# Design review: a nanobody against a TPR_2 repeat protein

## The starting design

The target was a tetratricopeptide TPR_2 repeat protein from Chthoniobacter flavus, possibly a single domain of it, and the binder was a nanobody (VHH).

Target sequence: MRLAPEASLGWLILGIVQYDRTRYDNALASLAQAAVLDPRNAMVHQYLGVTIGQKGWYSGAEDEMRKAIELDPSYAQAHFNLAVFYLQRNPPAVELARRHYERALELGAAPDPDVEKSLTPPKQ

Starting nanobody: QVQLQESGGGLVQAGGSLRLSCAASERTLSKLNVGWFRQGPGKEREFAAAIRKIFGSTYYADSVKGRFTISRDNDKNTVYLQMNSLKPDDTAVYYCAAGLPWGPFRADDEDQYNYWGQGTQVTVSS

Structure prediction before any mutation:
């Protein structure tokens, strides 16, 4: 496989625009190509994760968000979104979600009442 | 390129009810956060209600809490704002807005919403 970071940026920008316009199938294809050309770009994996999550494929979304964090451990948005994906599991992975949510807050993410409510154990 | 269309506005007497609807040009509304904002005569646009996609949670401005109910019908790809006990102060153009669901959500922040409808007039007479 030949890496091409400069060409990857073009696909990433296209994917972001397509994502913002809710063209999720197109965004997925563009972001996948960006990942092939530059697999070490944390932003590519973050956008892949939210695009996959938008299609309801939460296990794949988690995988991509974890890759983004491995590449950039201080990526606040990736930590936040991973926490949300863990909360979408059935049953929710509450302690994993808490870890990443707290990390996101440390990195500057705004508090989120729904996430905090979901981290509170339900009443007996 | 989500296009939002509001409907259900009109003239109603104080104490009456209306139900506003918001639909998207594609079947994407069920995948988005959706909010209702309103702009009364001579006022700035203000938040009324929202429904969040990821958690299904609902949010209301204090001025409408207990009187307005936002709901989502995923089968019809439509979001509703049921407005009860209407007052003359509720007279406004009501805008449907939609935003991408990932990331922290601040329901009353217009910057959270990427797509906006053209608005529907609600007029509440004395």

Residues are numbered sequentially along each chain, without an antibody numbering scheme. All structures and outcomes here were computed from models of the interface, and none was measured.

The nanobody sat across the target's helices and adjoining loops. In CDR1, E26 formed a salt bridge with target R23, and the backbone of K31 hydrogen-bonded to target Q54. CDR2 faced an acidic patch: R52 paired with target D112 and D114, S57 and Y59 hydrogen-bonded to D114, and F55 lay against D114 and V115.

In CDR3, W102 rested on target V50, G53, V84 and F85, with hydrogen bonds to Q54 and the V50 backbone. Binder L100 touched target Y19, and binder P104 touched target F80. The backbones of binder G103 and F105 bonded to target N81 and D112 respectively, while binder Y115 reached the backbone of target D20.

Each variant was made from the best design so far, called the template, and compared with it. All mutations were in the binder.

## G103→R

As far as binding the target went, G103→R was predicted to be beneficial. The CDR3 glycine's backbone hydrogen bond to target N81 disappeared, and the arginine only grazed target F80, N81 and D112. However, the backbone of binder W102 took up a bond to N81, and binder P104 gained contact with target A110. Since the arginine made no salt bridge, the benefit may have come from reshaping or stiffening the loop. This variant became the template.

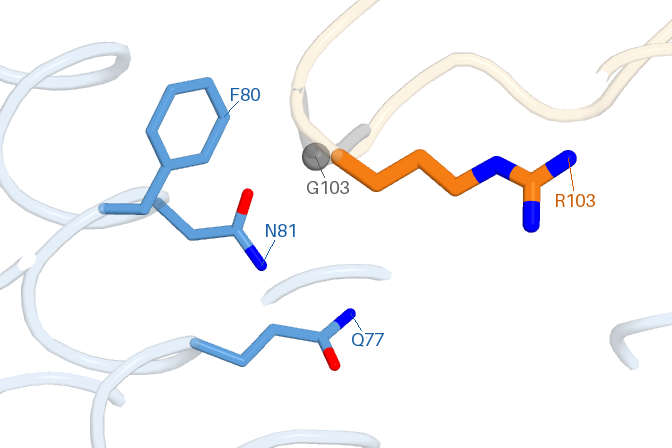
G103→R near target Q77, F80 and N81, with the old side chain in gray, the new one in orange and target residues in blue. These views use one predicted model apiece and draw its polar contacts as dashes; the description keeps to bonds found in a majority of the models.

## R52→Y

Once R52→Y was in the sequence, predicted affinity was far lower. The CDR2 arginine had bridged target D112 and D114, and with tyrosine the nanobody could not be placed reliably. A neutral ring cannot balance neighboring carboxylates as arginine can, which probably explains the loss. The template kept R52.

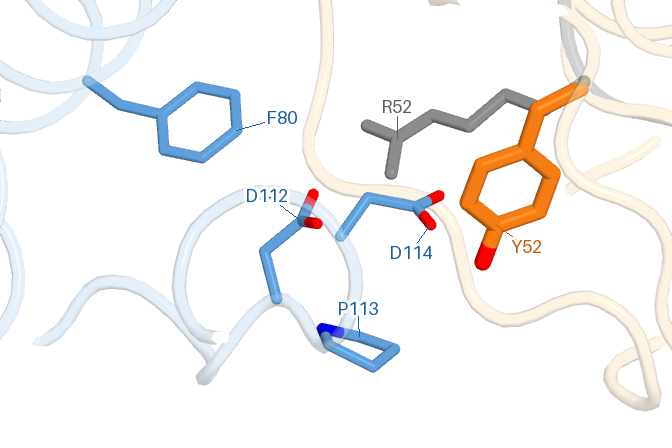
R52→Y laid onto the template's pose, with target F80, D112, P113 and D114.

## W102→F + P104→S

The model estimated that W102→F + P104→S diminished binding. In CDR3, phenylalanine retained most of the tryptophan's hydrophobic seat, and its backbone bonded to target Q77 as well as N81. It lost contact with target Y58 and the hydrogen bond to Q54. Serine bonded to the backbone of target A110 but gave up the proline's packing on target F80. Either mutation could have been responsible, and the pair was set aside.

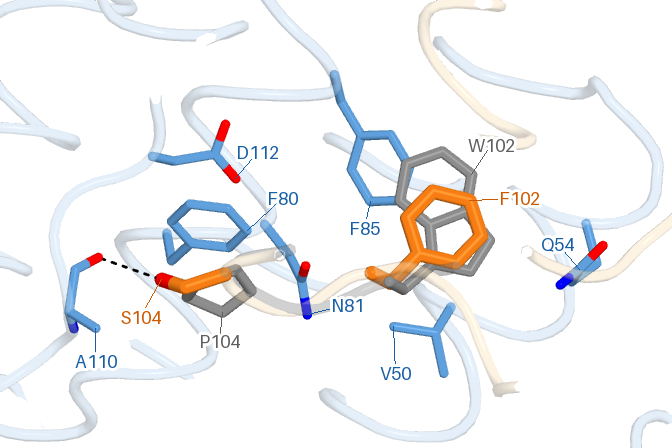
W102→F + P104→S among target V50, Q54, F80, N81, F85, A110 and D112.

## Y59→E + P104→R

Set against the template, the Y59→E + P104→R variant came out far behind in predicted affinity, and its binding position was uncertain. Binder Y59 had packed against target P113 and hydrogen-bonded to D114, so glutamate would bring a negative charge toward an already acidic patch. Arginine replaced the compact proline beside target F80 and A110 with a long, charged chain. Both were plausible liabilities, and neither was kept.

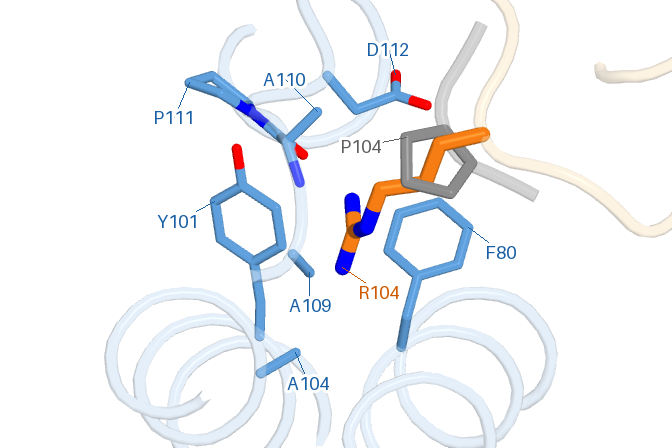
P104→R laid onto the template's pose, with target F80, A109, A110, P111 and D112.

## S57→R

Owing to S57→R, the modelled complex weakened greatly. The CDR2 serine's hydrogen bond to target D114 became a salt bridge with added packing, while binder F55 lost contact with target V84. A new charge pair was therefore no guarantee of improvement. Binder R52 already engaged D114, and another long cation may have crowded the site. Serine stayed.

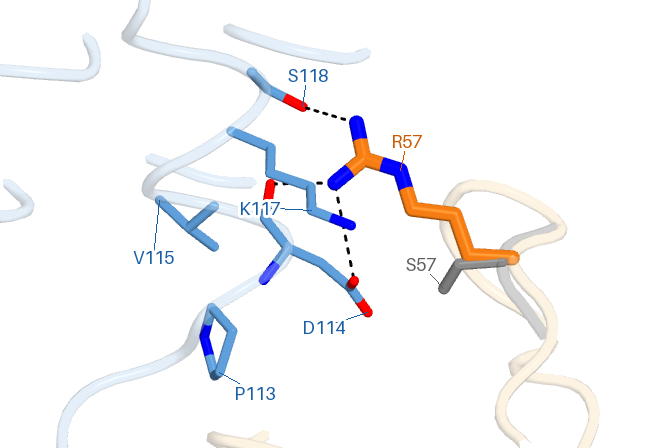
S57→R beside target P113, D114, V115, K117 and S118.

## K31→G + W102→F

K31→G + W102→F made the nanobody bind better in the prediction. Glycine in CDR1 preserved the backbone hydrogen bond to target Q54 but lost the lysine's packing on target Y24. F102 lay against target V50, G53, Q54 and F85 and kept the backbone bond to N81, without the tryptophan's Y58 and V84 contacts or its hydrogen bond to Q54.

These losses did not explain the gain, and neither mutation could be credited alone. Still, phenylalanine was evidently acceptable at 102, which cast suspicion on the serine in W102→F + P104→S. Both mutations entered the template.

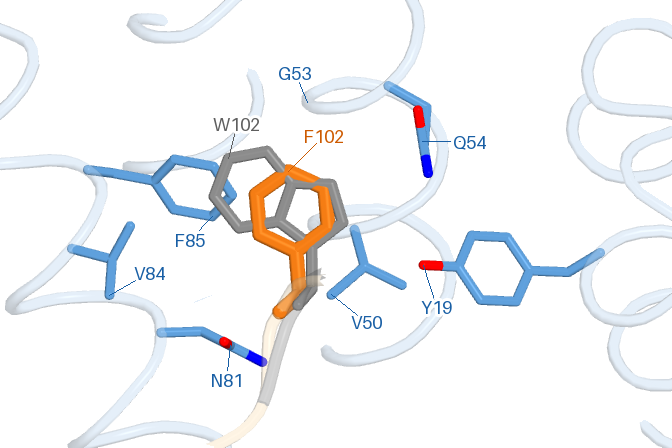
W102→F among target Y19, V50, G53, Q54, N81, V84 and F85.

## Y59→L

For predicted binding, Y59→L was severely detrimental. The CDR2 tyrosine had combined packing on target P113 with a hydrogen bond to D114, and the leucine variant found no dependable pose. Leucine is shorter and has no hydroxyl. Glutamate also lacks the ring and is a poor partner for aspartate, so both results suggested a need for tyrosine's reach and hydrogen-bond donor. The template was unchanged.

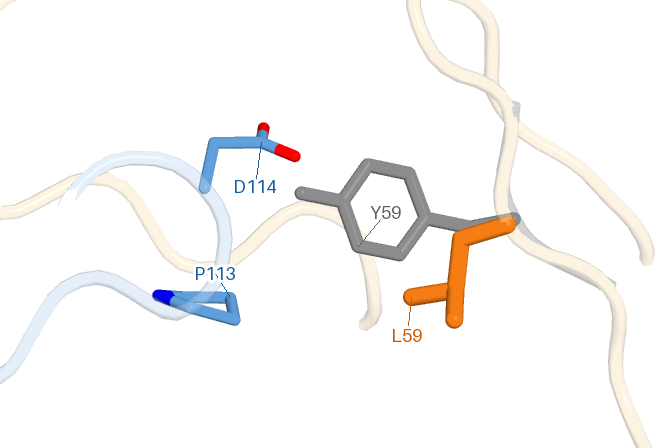
Y59→L laid onto the template's pose, next to target P113 and D114.

## R52→Y + Y115→R

With R52→Y + Y115→R in place, expected affinity was much lower, and no trustworthy complex emerged. The mutations removed the arginine that paired with target D112 and D114 and the CDR3 tyrosine that bonded to the backbone of target D20. R52→Y had done similar damage alone, so this variant said little about position 115, except that arginine there offered no rescue. Neither mutation was carried forward.

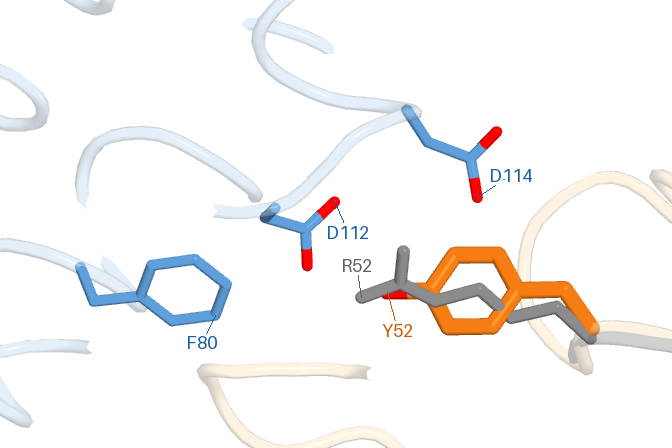
R52→Y laid onto the template's pose, with target F80, D112 and D114.

## P101→E + P104→M

P101→E + P104→M was estimated to reduce binding sharply, leaving the nanobody's placement unresolved. Binder P101 had rested against target Q54, and binder P104 against target F80 and A110. Proline restricts the backbone, so replacing both may have loosened CDR3, even though methionine is hydrophobic. The individual effects could not be separated, and both prolines stayed.

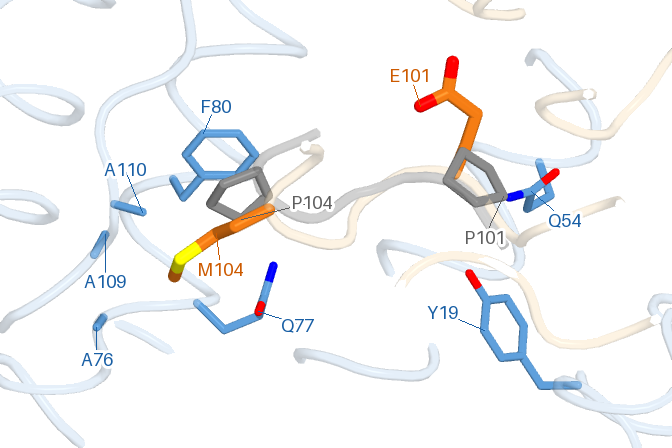
P101→E + P104→M with target Y19, Q54, Q77, F80, A109 and A110.

## F102→L + R103→Y

In predicted affinity, the F102→L + R103→Y variant fell well short of the template. Leucine still touched target V50 and F85 but lost G53, Q54 and the backbone bond to N81. Tyrosine at 103 settled against target Q77, and binder R52 gained packing on target D114. Leucine may have filled the helical surface less well than a flat ring, or losing R103 may have altered the loop. The pair was dropped.

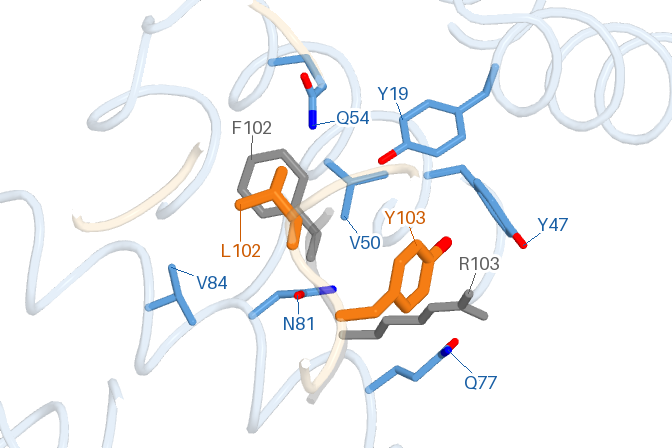
F102→L + R103→Y among target Y19, Y47, V50, Q54, Q77, N81 and V84.

## S57→N

S57→N weakened the computed complex. Asparagine kept the hydrogen bond to target D114 and added packing there, while binder R27 gained bonds to target T22 and the R21 backbone. The contacts alone did not account for the decline. Together with the larger loss for arginine, it suggested that position 57 had little room beyond serine, which was retained.

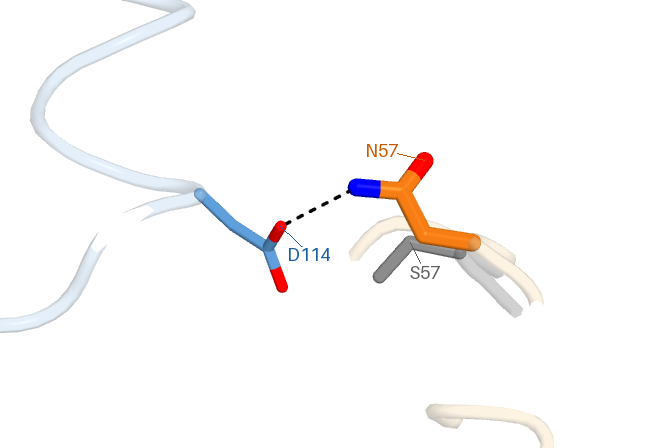
S57→N beside target D114.

## F105→S + R106→K

The nanobody was predicted to bind far worse with F105→S + R106→K. Serine kept the CDR3 backbone bond to target D112, and lysine brushed target P111 where arginine had brushed A110. Binder R52 and Y59 even gained packing on target D114, and binder F102 on target V84. The contacts offered no clear cause, although the phenylalanine ring may have supported the loop internally. The template stood.

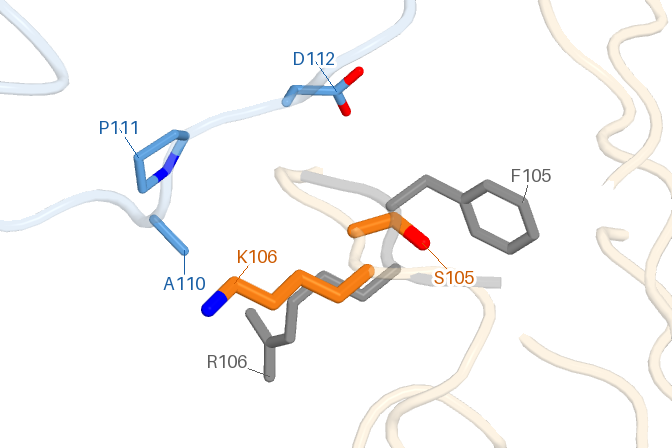
F105→S + R106→K near target A110, P111 and D112.

## G31→K + L100→D

Where binding was concerned, G31→K + L100→D was computed to be beneficial. The restored CDR1 lysine packed on target Y24 again, kept its backbone bond to Q54 and added a bond to the Q54 backbone. In CDR3, leucine had touched target Y19 and D20, whereas aspartate packed on Y19 and hydrogen-bonded to it, a natural pairing of carboxylate and phenol. Elsewhere, binder I54 gained contact with target V84 and Q88, and binder R52 packed against target D114. The gain belonged to the pair, and both mutations joined the template.

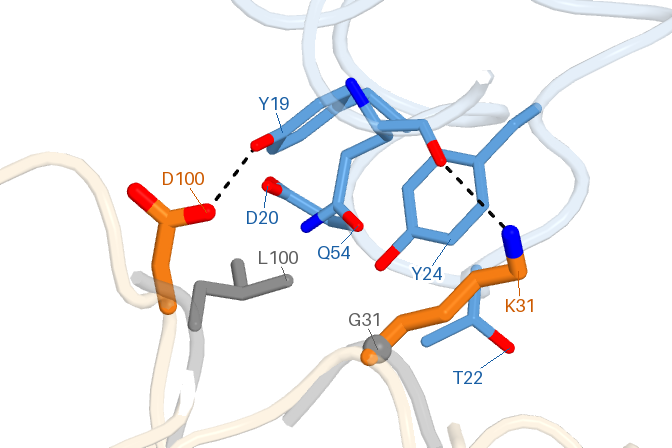
G31→K + L100→D with target Y19, D20, T22, Y24 and Q54.

## F105→Y

After F105→Y, predicted affinity was essentially unchanged. This CDR3 position bonded to target D112 through its backbone both before and after, and the added hydroxyl found no target partner. Alongside the serine-containing variant, this was consistent with either ring serving a structural role. The template kept phenylalanine.

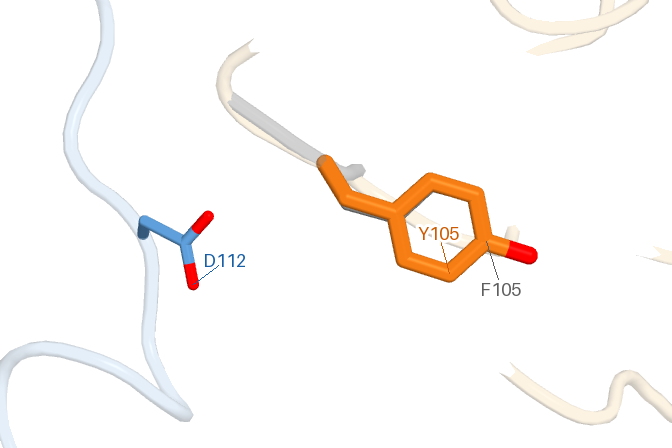
F105→Y beside target D112.

## D100→H

The model estimated that D100→H made little difference to binding. Histidine lost the hydrogen bond to target Y19 but packed on Y19 and D20 and bonded to the D20 backbone. Binder Y59 gained contact with target P113, while binder I54 left target V84 and Q88 and binder R52 lost its packing on target D114. The exchanges apparently balanced, suggesting that position 100 did not require a negative charge. Aspartate remained.

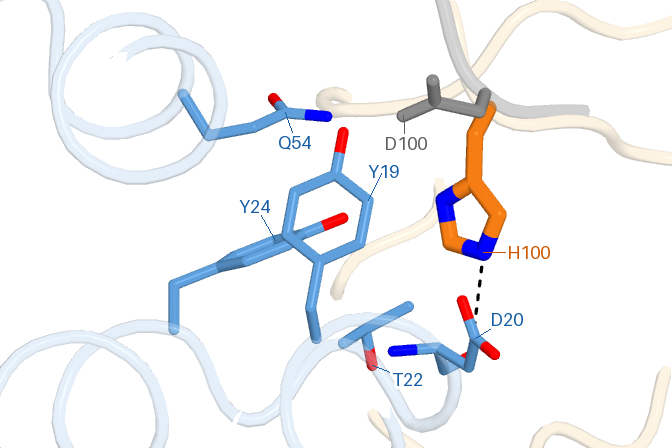
D100→H with target Y19, D20, T22, Y24 and Q54.

## P104→D

The P104→D variant came out behind the template in predicted affinity. The CDR3 proline had packed against target F80 and A110, but aspartate made only glancing contact with target Q77, A109 and A110. Binder F105 also lost its backbone bond to target D112. Proline thus seemed to supply both nonpolar packing and a useful backbone shape, a reading that fit the variants carrying serine, arginine or methionine here. It was kept.

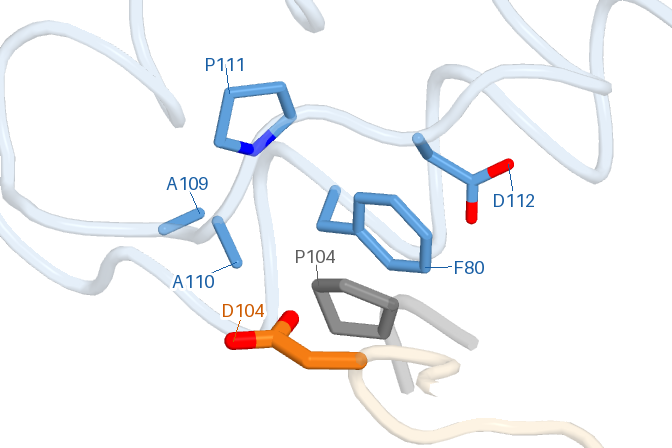
P104→D near target F80, A109, A110, P111 and D112.

## The final design

The best design was the template produced by G31→K + L100→D. It differed from the start by L100→D + W102→F + G103→R, since position 31 had returned to lysine. Its predicted binding was far better than the starting design's, and its interface was modelled with confidence.

Final nanobody: QVQLQESGGGLVQAGGSLRLSCAASERTLSKLNVGWFRQGPGKEREFAAAIRKIFGSTYYADSVKGRFTISRDNDKNTVYLQMNSLKPDDTAVYYCAAGDPFRPFRADDEDQYNYWGQGTQVTVSS

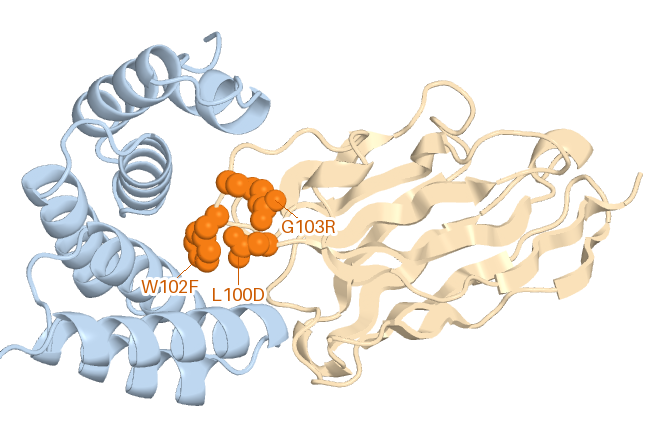
The whole final complex, with the target in pale blue, the binder in pale orange and the side chains that differ from the start as orange spheres.

## What this target wants

At the acidic patch of target D112 and D114, the predictions favored a precise CDR2 arrangement: positively charged R52, a small hydroxyl at S57 and an aromatic hydrogen-bond donor at Y59. Binder I54 and F55 added hydrophobic packing around target V84, though they were never varied.

In CDR3, the predictions favored an aromatic ring at 102 against target V50, G53, Q54 and F85, arginine over glycine at 103, and proline at 104 against target F80 and A110. Position 105 accepted phenylalanine or tyrosine, and position 100 accepted aspartate or histidine beside target Y19. The best design also retained binder E26 against target R23 and binder K31 against target Y24 and Q54.

The predictions argued against replacing binder R52, Y59 or P104 and against enlarging S57. More tentatively, because these mutations came only in pairs, they discouraged losing the rings at 102 and 105 or the proline at 101. Extra contacts alone were a poor guide, as several variants gained them and were still predicted to bind worse.